# Side-chain changes in a minibinder against a Succinimonas DUF2498 protein

The target was a DUF2498 family protein from Succinimonas, possibly a single domain of it.

Target sequence: MTDTPDCEQSLHEEDFSENTECTGIFGSARPQKAPVSREEIIRMANEMIKKDWEYMDGMEVNDALQRDEAIVLRGEFFLDAQGLPTPKTNAVFNMFHRVSVELSRKYRIAQAPASPSDK

Starting binder: NSSSKEFERRLKRFLLDMLDALIKIAEKRGNERLKKFAKEMKKEVEKSNDPEELIELALEIFDYAPLKGISIVEVYELMDGESIEAFYEFLQNQ

Here is the predicted structure of the unmutated complex.
Amino acid sequence: MTDTPDCEQSLHEEDFSENTECTGIFGSARPQKAPVSREEIIRMANEMIKKDWEYMDGMEVNDALQRDEAIVLRGEFFLDAQGLPTPKTNAVFNMFHRVSVELSRKYRIAQAPASPSDK
Amino acid sequence: NSSSKEFERRLKRFLLDMLDALIKIAEKRGNERLKKFAKEMKKEVEKSNDPEELIELALEIFDYAPLKGISIVEVYELMDGESIEAFYEFLQNQ
Repeated sequence: MTDTPDCEQSLHEEDFSENTECTGIFGSARPQKAPVSREEIIRMANEMIKKDWEYMDGMEVNDALQRDEAIVLRGEFFLDAQGLPTPKTNAVFNMFHRVSVELSRKYRIAQAPASPSDK
Repeated sequence: NSSSKEFERRLKRFLLDMLDALIKIAEKRGNERLKKFAKEMKKEVEKSNDPEELIELALEIFDYAPLKGISIVEVYELMDGESIEAFYEFLQNQ
């Protein structure tokens, strides 16, 4: 009969955004985001923006990049011919940010394998 | 075109002011990743002369994951109110 606890674990609020699960031993607790290709992120983002109530005809995610732990979306911002913002500009900005937040929780863009193409 | 130059200038002013606020917050919290990021973005904003590029940079800044522990109110309290108003005009297409 053992009266000692096996593991004592305190939640650390500062690790919430980078480490949502801690097993109390060491670095194996970092969250495992599913690696996906850049092309898969673009496809998922385009499906997600089409469901957004700010979506308007012609909006499209055309690239994505990994910046630290965030996925940043690229696409046209619909500036007018004079380089001024339009209503689509604000909608794209807000939509891309919302979609990025959701994708970044689950995924990261897979880095190409370091096989013979390491250059 | 003086309207396009004015928009570009206001957006750039907003982003630089926001990045300076982020540097102050990073220094107060000892967050070296945030400080390095904000300094790098500041250089990119300073050298840009393209409004579309400035909007892309804005999106990178707003998406930066280490900002999750920082309230936007905390950032705006360190910023000039005219810079904030210029950003809201950008978001509202004015």

All structures and binding effects described here were computed, and none was measured experimentally.

## 1. Position 91

The p.Leu91Lys candidate ranked far lower than the starting binder, which remained the working design. Leu91, in binder helix 5, had no persistent target contact, yet lysine left no reliable pose. The leucine may have supported the binder's own fold.

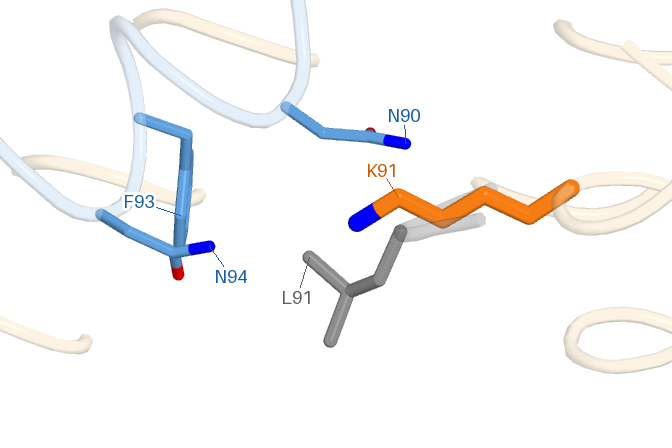
The p.Leu91Lys change near target Asn90, Phe93 and Asn94, with the old side chain gray, the new orange and target residues blue. These views use one predicted model apiece and draw its polar contacts as dashes; the text counts only contacts that most of the models share.

## 2. Position 7

The p.Phe7Leu change was predicted to destabilize the complex greatly and was dropped. Phe7, in binder helix 1, had rested against target Pro85, whereas leucine gave no dependable pose. A flat aromatic ring probably suited the proline better than a branched chain.

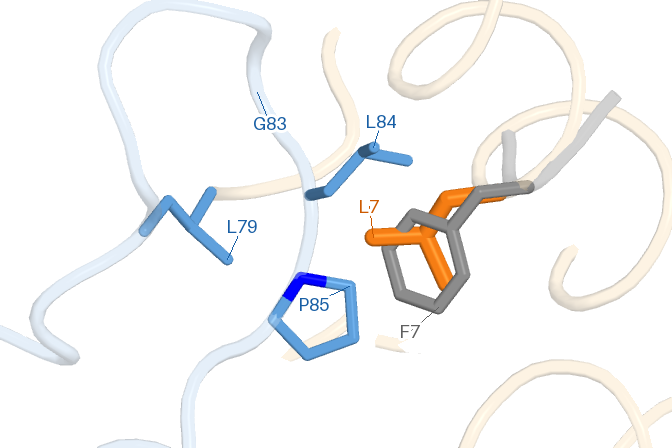
The p.Phe7Leu change beside target Leu84 and Pro85.

## 3. Position 39

With p.Lys39Glu, the candidate ranked higher and became the working design. Neither residue at this helix 2 position steadily touched the target, so contacts did not explain the gain.

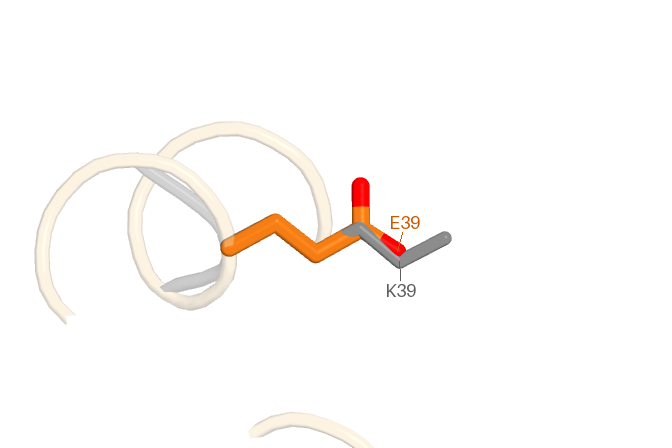
The p.Lys39Glu change, with no target residue close enough to draw.

## 4. Position 37

The p.Phe37His candidate ranked lower and was set aside. Phe37, in binder helix 2, had lain against target Arg67, but the smaller, more polar histidine did not. The pose shifted, and binder Glu60 lost its salt bridge to target Arg74, suggesting that phenylalanine helped position the interface.

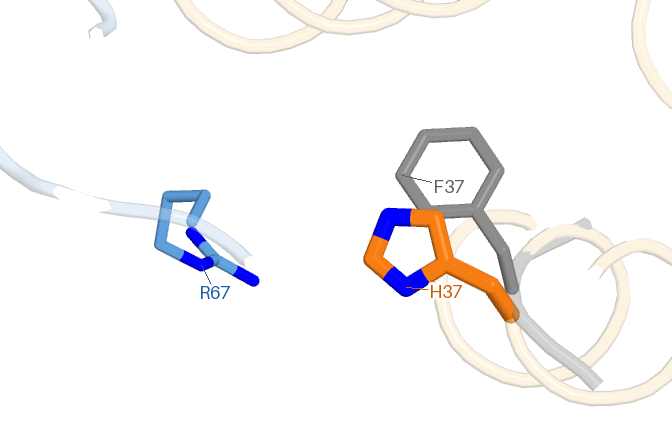
The p.Phe37His change beside target Arg67.

## 5. Position 4

The p.Ser4Arg change left the ranking about level and was not adopted. Binder Ser4 had hydrogen-bonded to the backbone of target Gln82, while arginine only grazed Gln82 and Leu84. In the shifted pose, binder Asn1 bonded to Gln82 and binder Ile55 met target Phe93, perhaps compensating.

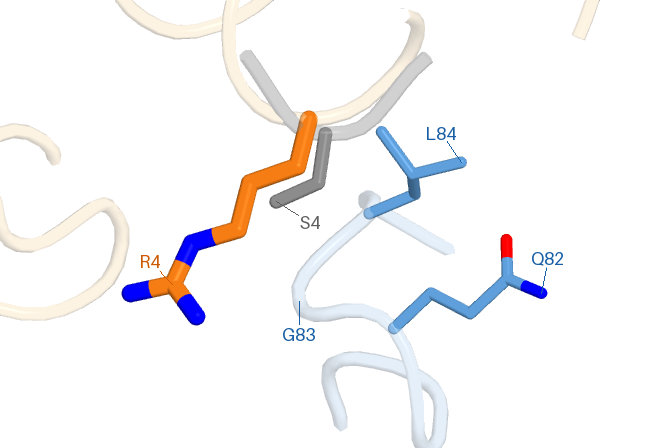
The p.Ser4Arg change beside target Gln82, Gly83 and Leu84.

## 6. Positions 4, 7 and 89

Together, p.Ser4Asn/p.Phe7Tyr/p.Glu89Asp ranked far lower and were discarded. No reliable pose remained. Binder Ser4 had bonded to target Gln82 and binder Phe7 had covered target Leu84 and Pro85, while binder Glu89 had no steady contact. Tyrosine's hydroxyl may have suited that nonpolar patch poorly, but its effect was not isolated.

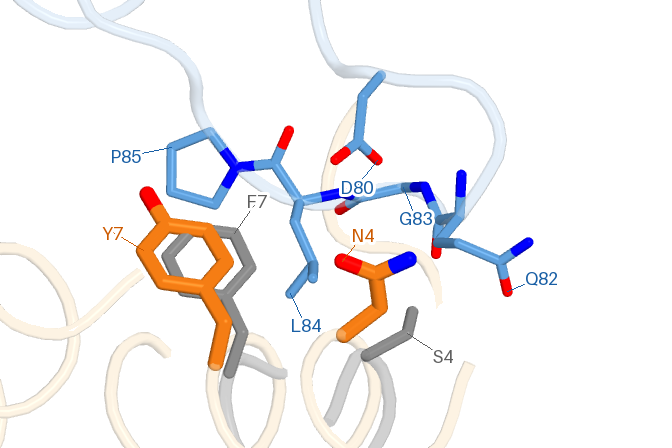
The p.Ser4Asn/p.Phe7Tyr changes along the target loop from Asp80 to Pro85.

## 7. Positions 3, 63 and 90

The p.Ser3Pro/p.Asp63Ile/p.Phe90Tyr combination was predicted to stabilize the complex and became the working design. In binder helix 3, Asp63 had hydrogen-bonded to target His97 and Ser100; isoleucine instead packed against both and against Val72 and Val101. Binder Pro3 kept serine's contact with target Leu84, while Tyr90 lost phenylalanine's glancing one.

As the pose shifted, binder Phe62 gained a backbone hydrogen bond to target His97, and binder Lys68 met target Glu69. Covering the valines with a nonpolar side chain plausibly helped, although no change could be credited alone.

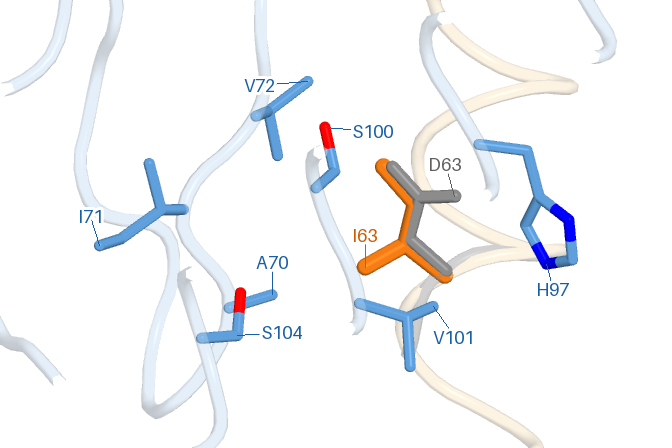
The p.Asp63Ile change among target Val72, His97, Ser100 and Val101.

## 8. Position 56

The p.Glu56Gln candidate ranked about the same and was not retained. Like glutamate, glutamine lay against target Arg74 and Phe77, but it traded the Arg74 salt bridge for a hydrogen bond to the target's Leu73 backbone. Binder Ile63 lost target Val72. Negative charge at position 56 therefore seemed replaceable.

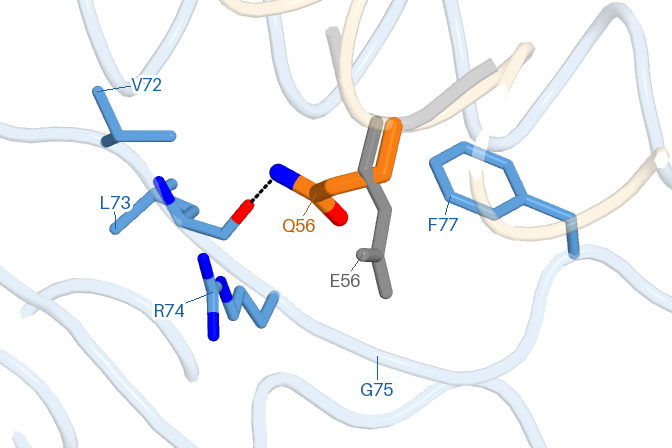
The p.Glu56Gln change beside target Leu73, Arg74 and Phe77.

## 9. Position 59

A large destabilization was predicted for p.Leu59Tyr, so leucine stayed. Leu59, in binder helix 3, had nestled against target Phe93, Phe96 and His97. Tyrosine kept these contacts, reached target Val72, and hydrogen-bonded to Ser100 and the Leu73 backbone. However, binder Glu56 lost target Arg74, and binder Leu67 lost target Glu69. Despite its added contacts, the bulky, polar-tipped ring apparently fitted poorly.

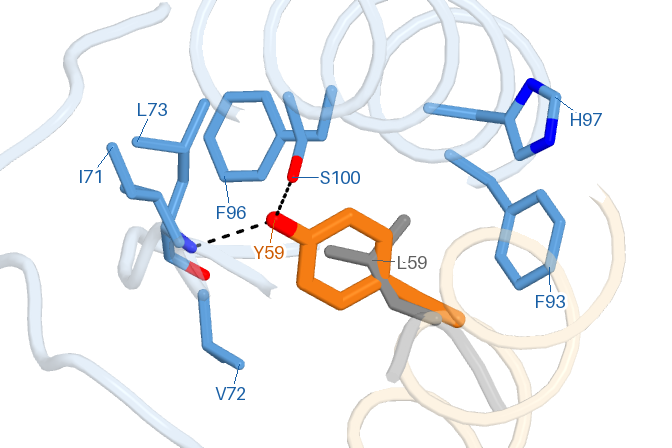
The p.Leu59Tyr change among target Leu73, Phe93, Phe96, His97 and Ser100.

## 10. Positions 33, 68 and 69

The p.Arg33Ala/p.Lys68Arg/p.Gly69Leu candidate ranked lower and was not pursued. Alanine removed binder Arg33's salt bridge to target Asp68. Binder Arg68 paired with that aspartate, whereas lysine had paired with target Glu69. Replacing binder Gly69 ended light contact with target Asp15 and Glu18 and may have strained its loop. These effects could not be separated.

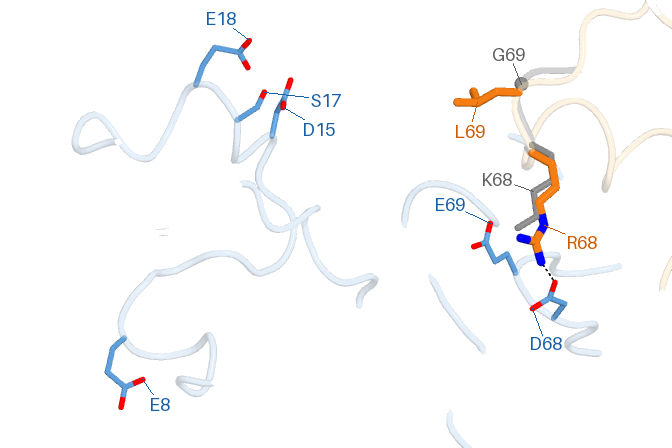
The p.Lys68Arg/p.Gly69Leu changes near target Asp15, Glu18, Asp68 and Glu69.

## 11. Position 59

With p.Leu59Gln, the ranking fell far lower, and leucine was kept. Glutamine touched target Phe77, Phe93 and Phe96 and bonded to the Phe93 backbone, but lacked leucine's His97 contact. Binder Ile63 lost target His97 and Val101, and binder Glu44 lost a salt bridge to target Arg67. As with tyrosine, hydrogen bonding seemed insufficient to repay burying a polar group among aromatic rings.

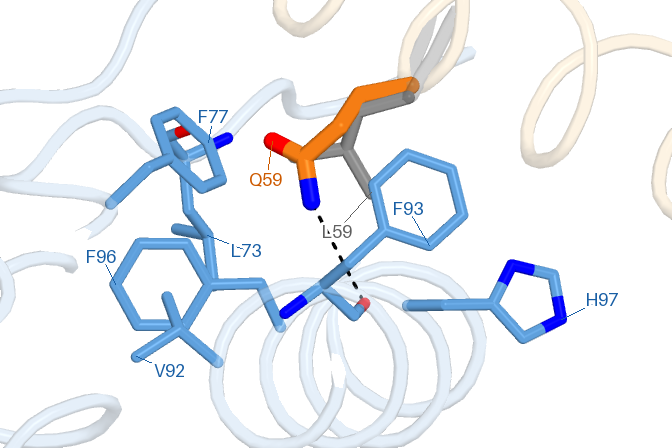
The p.Leu59Gln change among target Phe77, Phe93, Phe96 and His97.

## 12. Positions 30, 60 and 67

The p.Gly30His/p.Glu60Trp/p.Leu67Tyr candidate ranked far lower and was abandoned. Binder Trp60 touched target Arg67 and Val72 but could not reproduce glutamate's salt bridges to Arg67 and Arg74. Binder Tyr67 gave up leucine's contact with target Ala70, reaching Phe16 and hydrogen-bonding to Lys33. Binder position 30 stayed clear of the target. The pose shifted, with gains and losses elsewhere. Lost charge pairing was a plausible but unisolated cause.

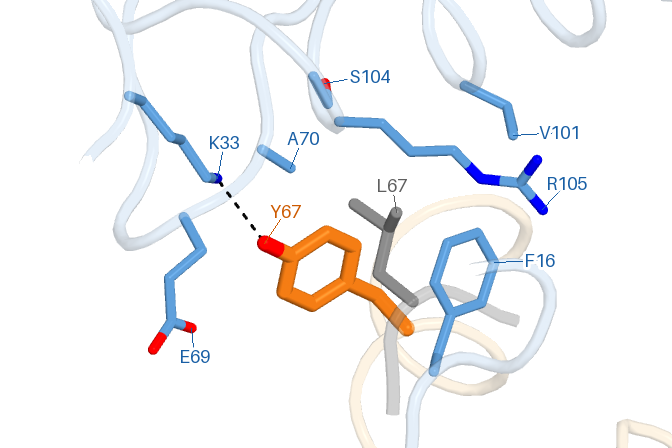
The p.Leu67Tyr change near target Phe16, Lys33, Ala70 and Ser104.

## 13. Positions 52, 60 and 67

Combining p.Glu52Leu/p.Glu60Asn/p.Leu67Arg was predicted to destabilize the complex greatly, and the working design stood. Binder Leu52 touched target Phe77, as glutamate had. Neutral Asn60 forfeited the binder's salt bridges from that position, while binder Arg67 left target Glu69 and Ala70 and brought positive charge near target Lys33. The pose shifted, and binder Ile63 lost target Val72. Lost attraction and added repulsion may both have contributed.

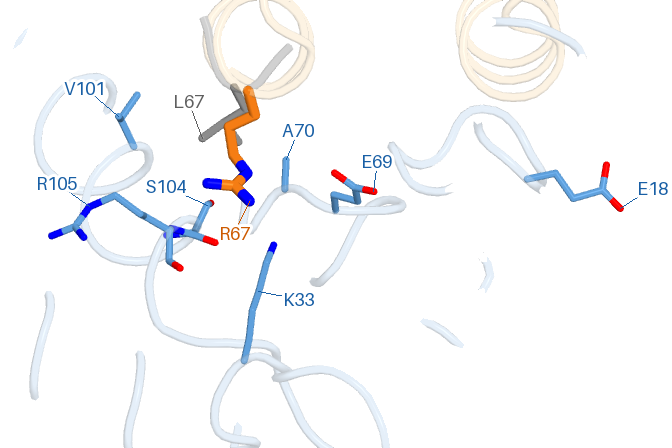
The p.Leu67Arg change near target Lys33, Ala70 and Ser104.

## 14. Positions 24 and 68

The p.Lys24Glu/p.Lys68Ala candidate ranked higher and became the working design. Binder position 24 had no steady target contact with either residue. Alanine removed binder Lys68's salt bridge to target Glu69, and binder Leu67 also lost that glutamate, but binder Arg33 now paired with it. This exchange may have made the lysine dispensable, though the source of the gain remained unclear.

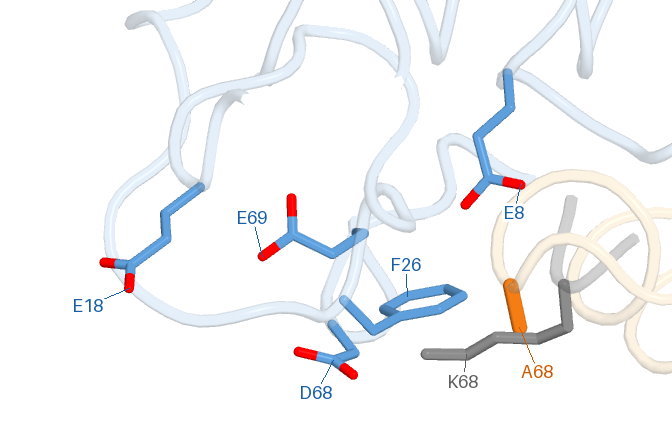
The p.Lys68Ala change near target Asp68 and Glu69.

## 15. Position 4

In this background, p.Ser4Arg made no appreciable difference to the ranking, and serine stayed. Binder Ser4 had rested on target Gly83, while arginine again only brushed Gln82 and Leu84, suggesting a tolerant edge position.

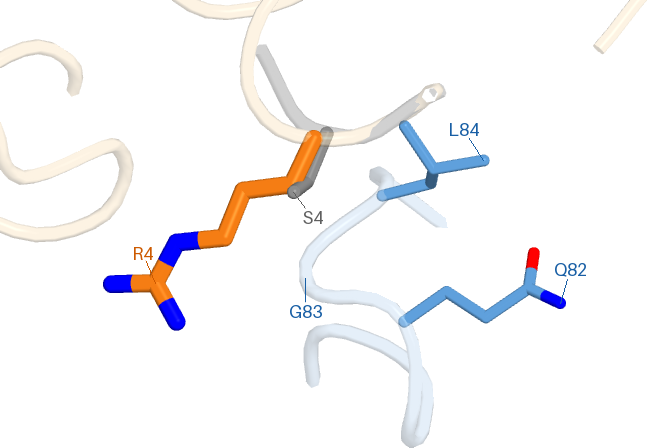
The p.Ser4Arg change near target Gln82, Gly83 and Leu84.

## 16. Positions 56, 62 and 63

The p.Glu56Arg/p.Phe62Leu/p.Ile63Leu candidate ranked far lower and was not adopted. Binder Arg56 replaced the salt bridge to target Arg74 with like charges in proximity, and binder residues 52 and 56 both lost target Phe77. Both new leucines kept their predecessors' contacts. Since neutral glutamine had been tolerated at position 56, repulsion was a reasonable suspect, although poorer leucine fit could not be excluded.

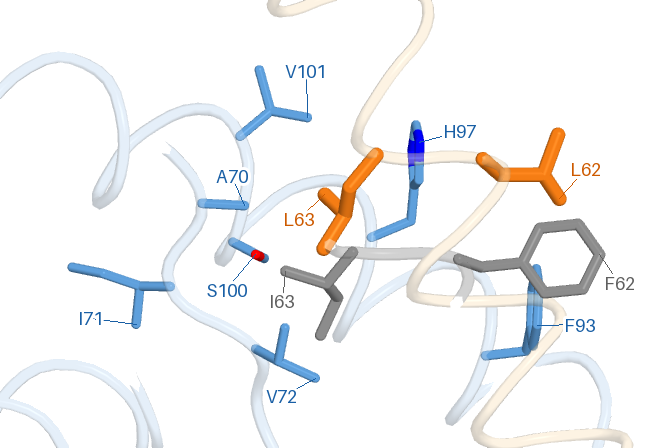
The p.Phe62Leu/p.Ile63Leu changes near target Val72, Phe93, His97 and Val101.

## What the target favored

The best design was candidate 14, carrying p.Ser3Pro/p.Lys24Glu/p.Lys39Glu/p.Asp63Ile/p.Lys68Ala/p.Phe90Tyr. It ranked far higher than the start, with a confidently predicted interface.

Final binder: NSPSKEFERRLKRFLLDMLDALIEIAEKRGNERLKKFAEEMKKEVEKSNDPEELIELALEIFIYAPLAGISIVEVYELMDGESIEAFYEYLQNQ

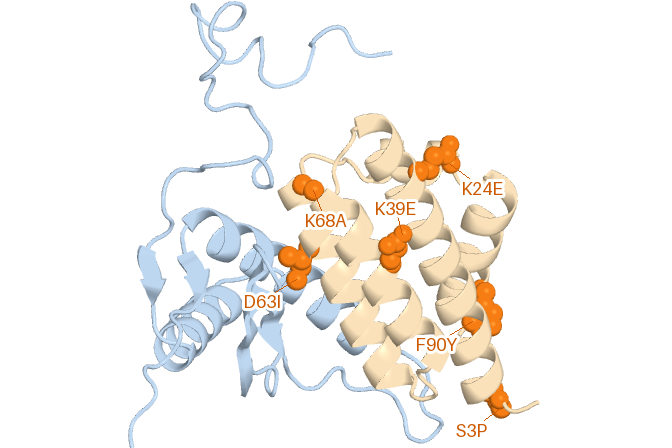
The final complex, with the target pale blue, the binder pale orange and side chains differing from the start as orange spheres.

The predictions favored a nonpolar face on binder helix 3. Ile55, Ala58, Leu59 and Phe62 surrounded target Phe93, Ile63 covered target Val72 and Val101, and Leu67 lay against target Ala70, Ser104 and Arg105. Beside this core, they favored phenylalanine at binder position 7 against target Leu84 and Pro85, and retention of binder Phe37 and Leu91.

Around the core, the preferred designs paired binder Glu60 with target Arg67 and Arg74, and binder Arg33 with target Asp68 and Glu69. Binder position 56 accepted glutamate or glutamine, and position 4 serine or arginine.

The predictions argued against polar or bulky replacements for binder Leu59, even when these added hydrogen bonds. Less certainly, because the changes came in groups, they disfavored removing binder Glu60's charge or placing positive residues near target Arg74 and Lys33.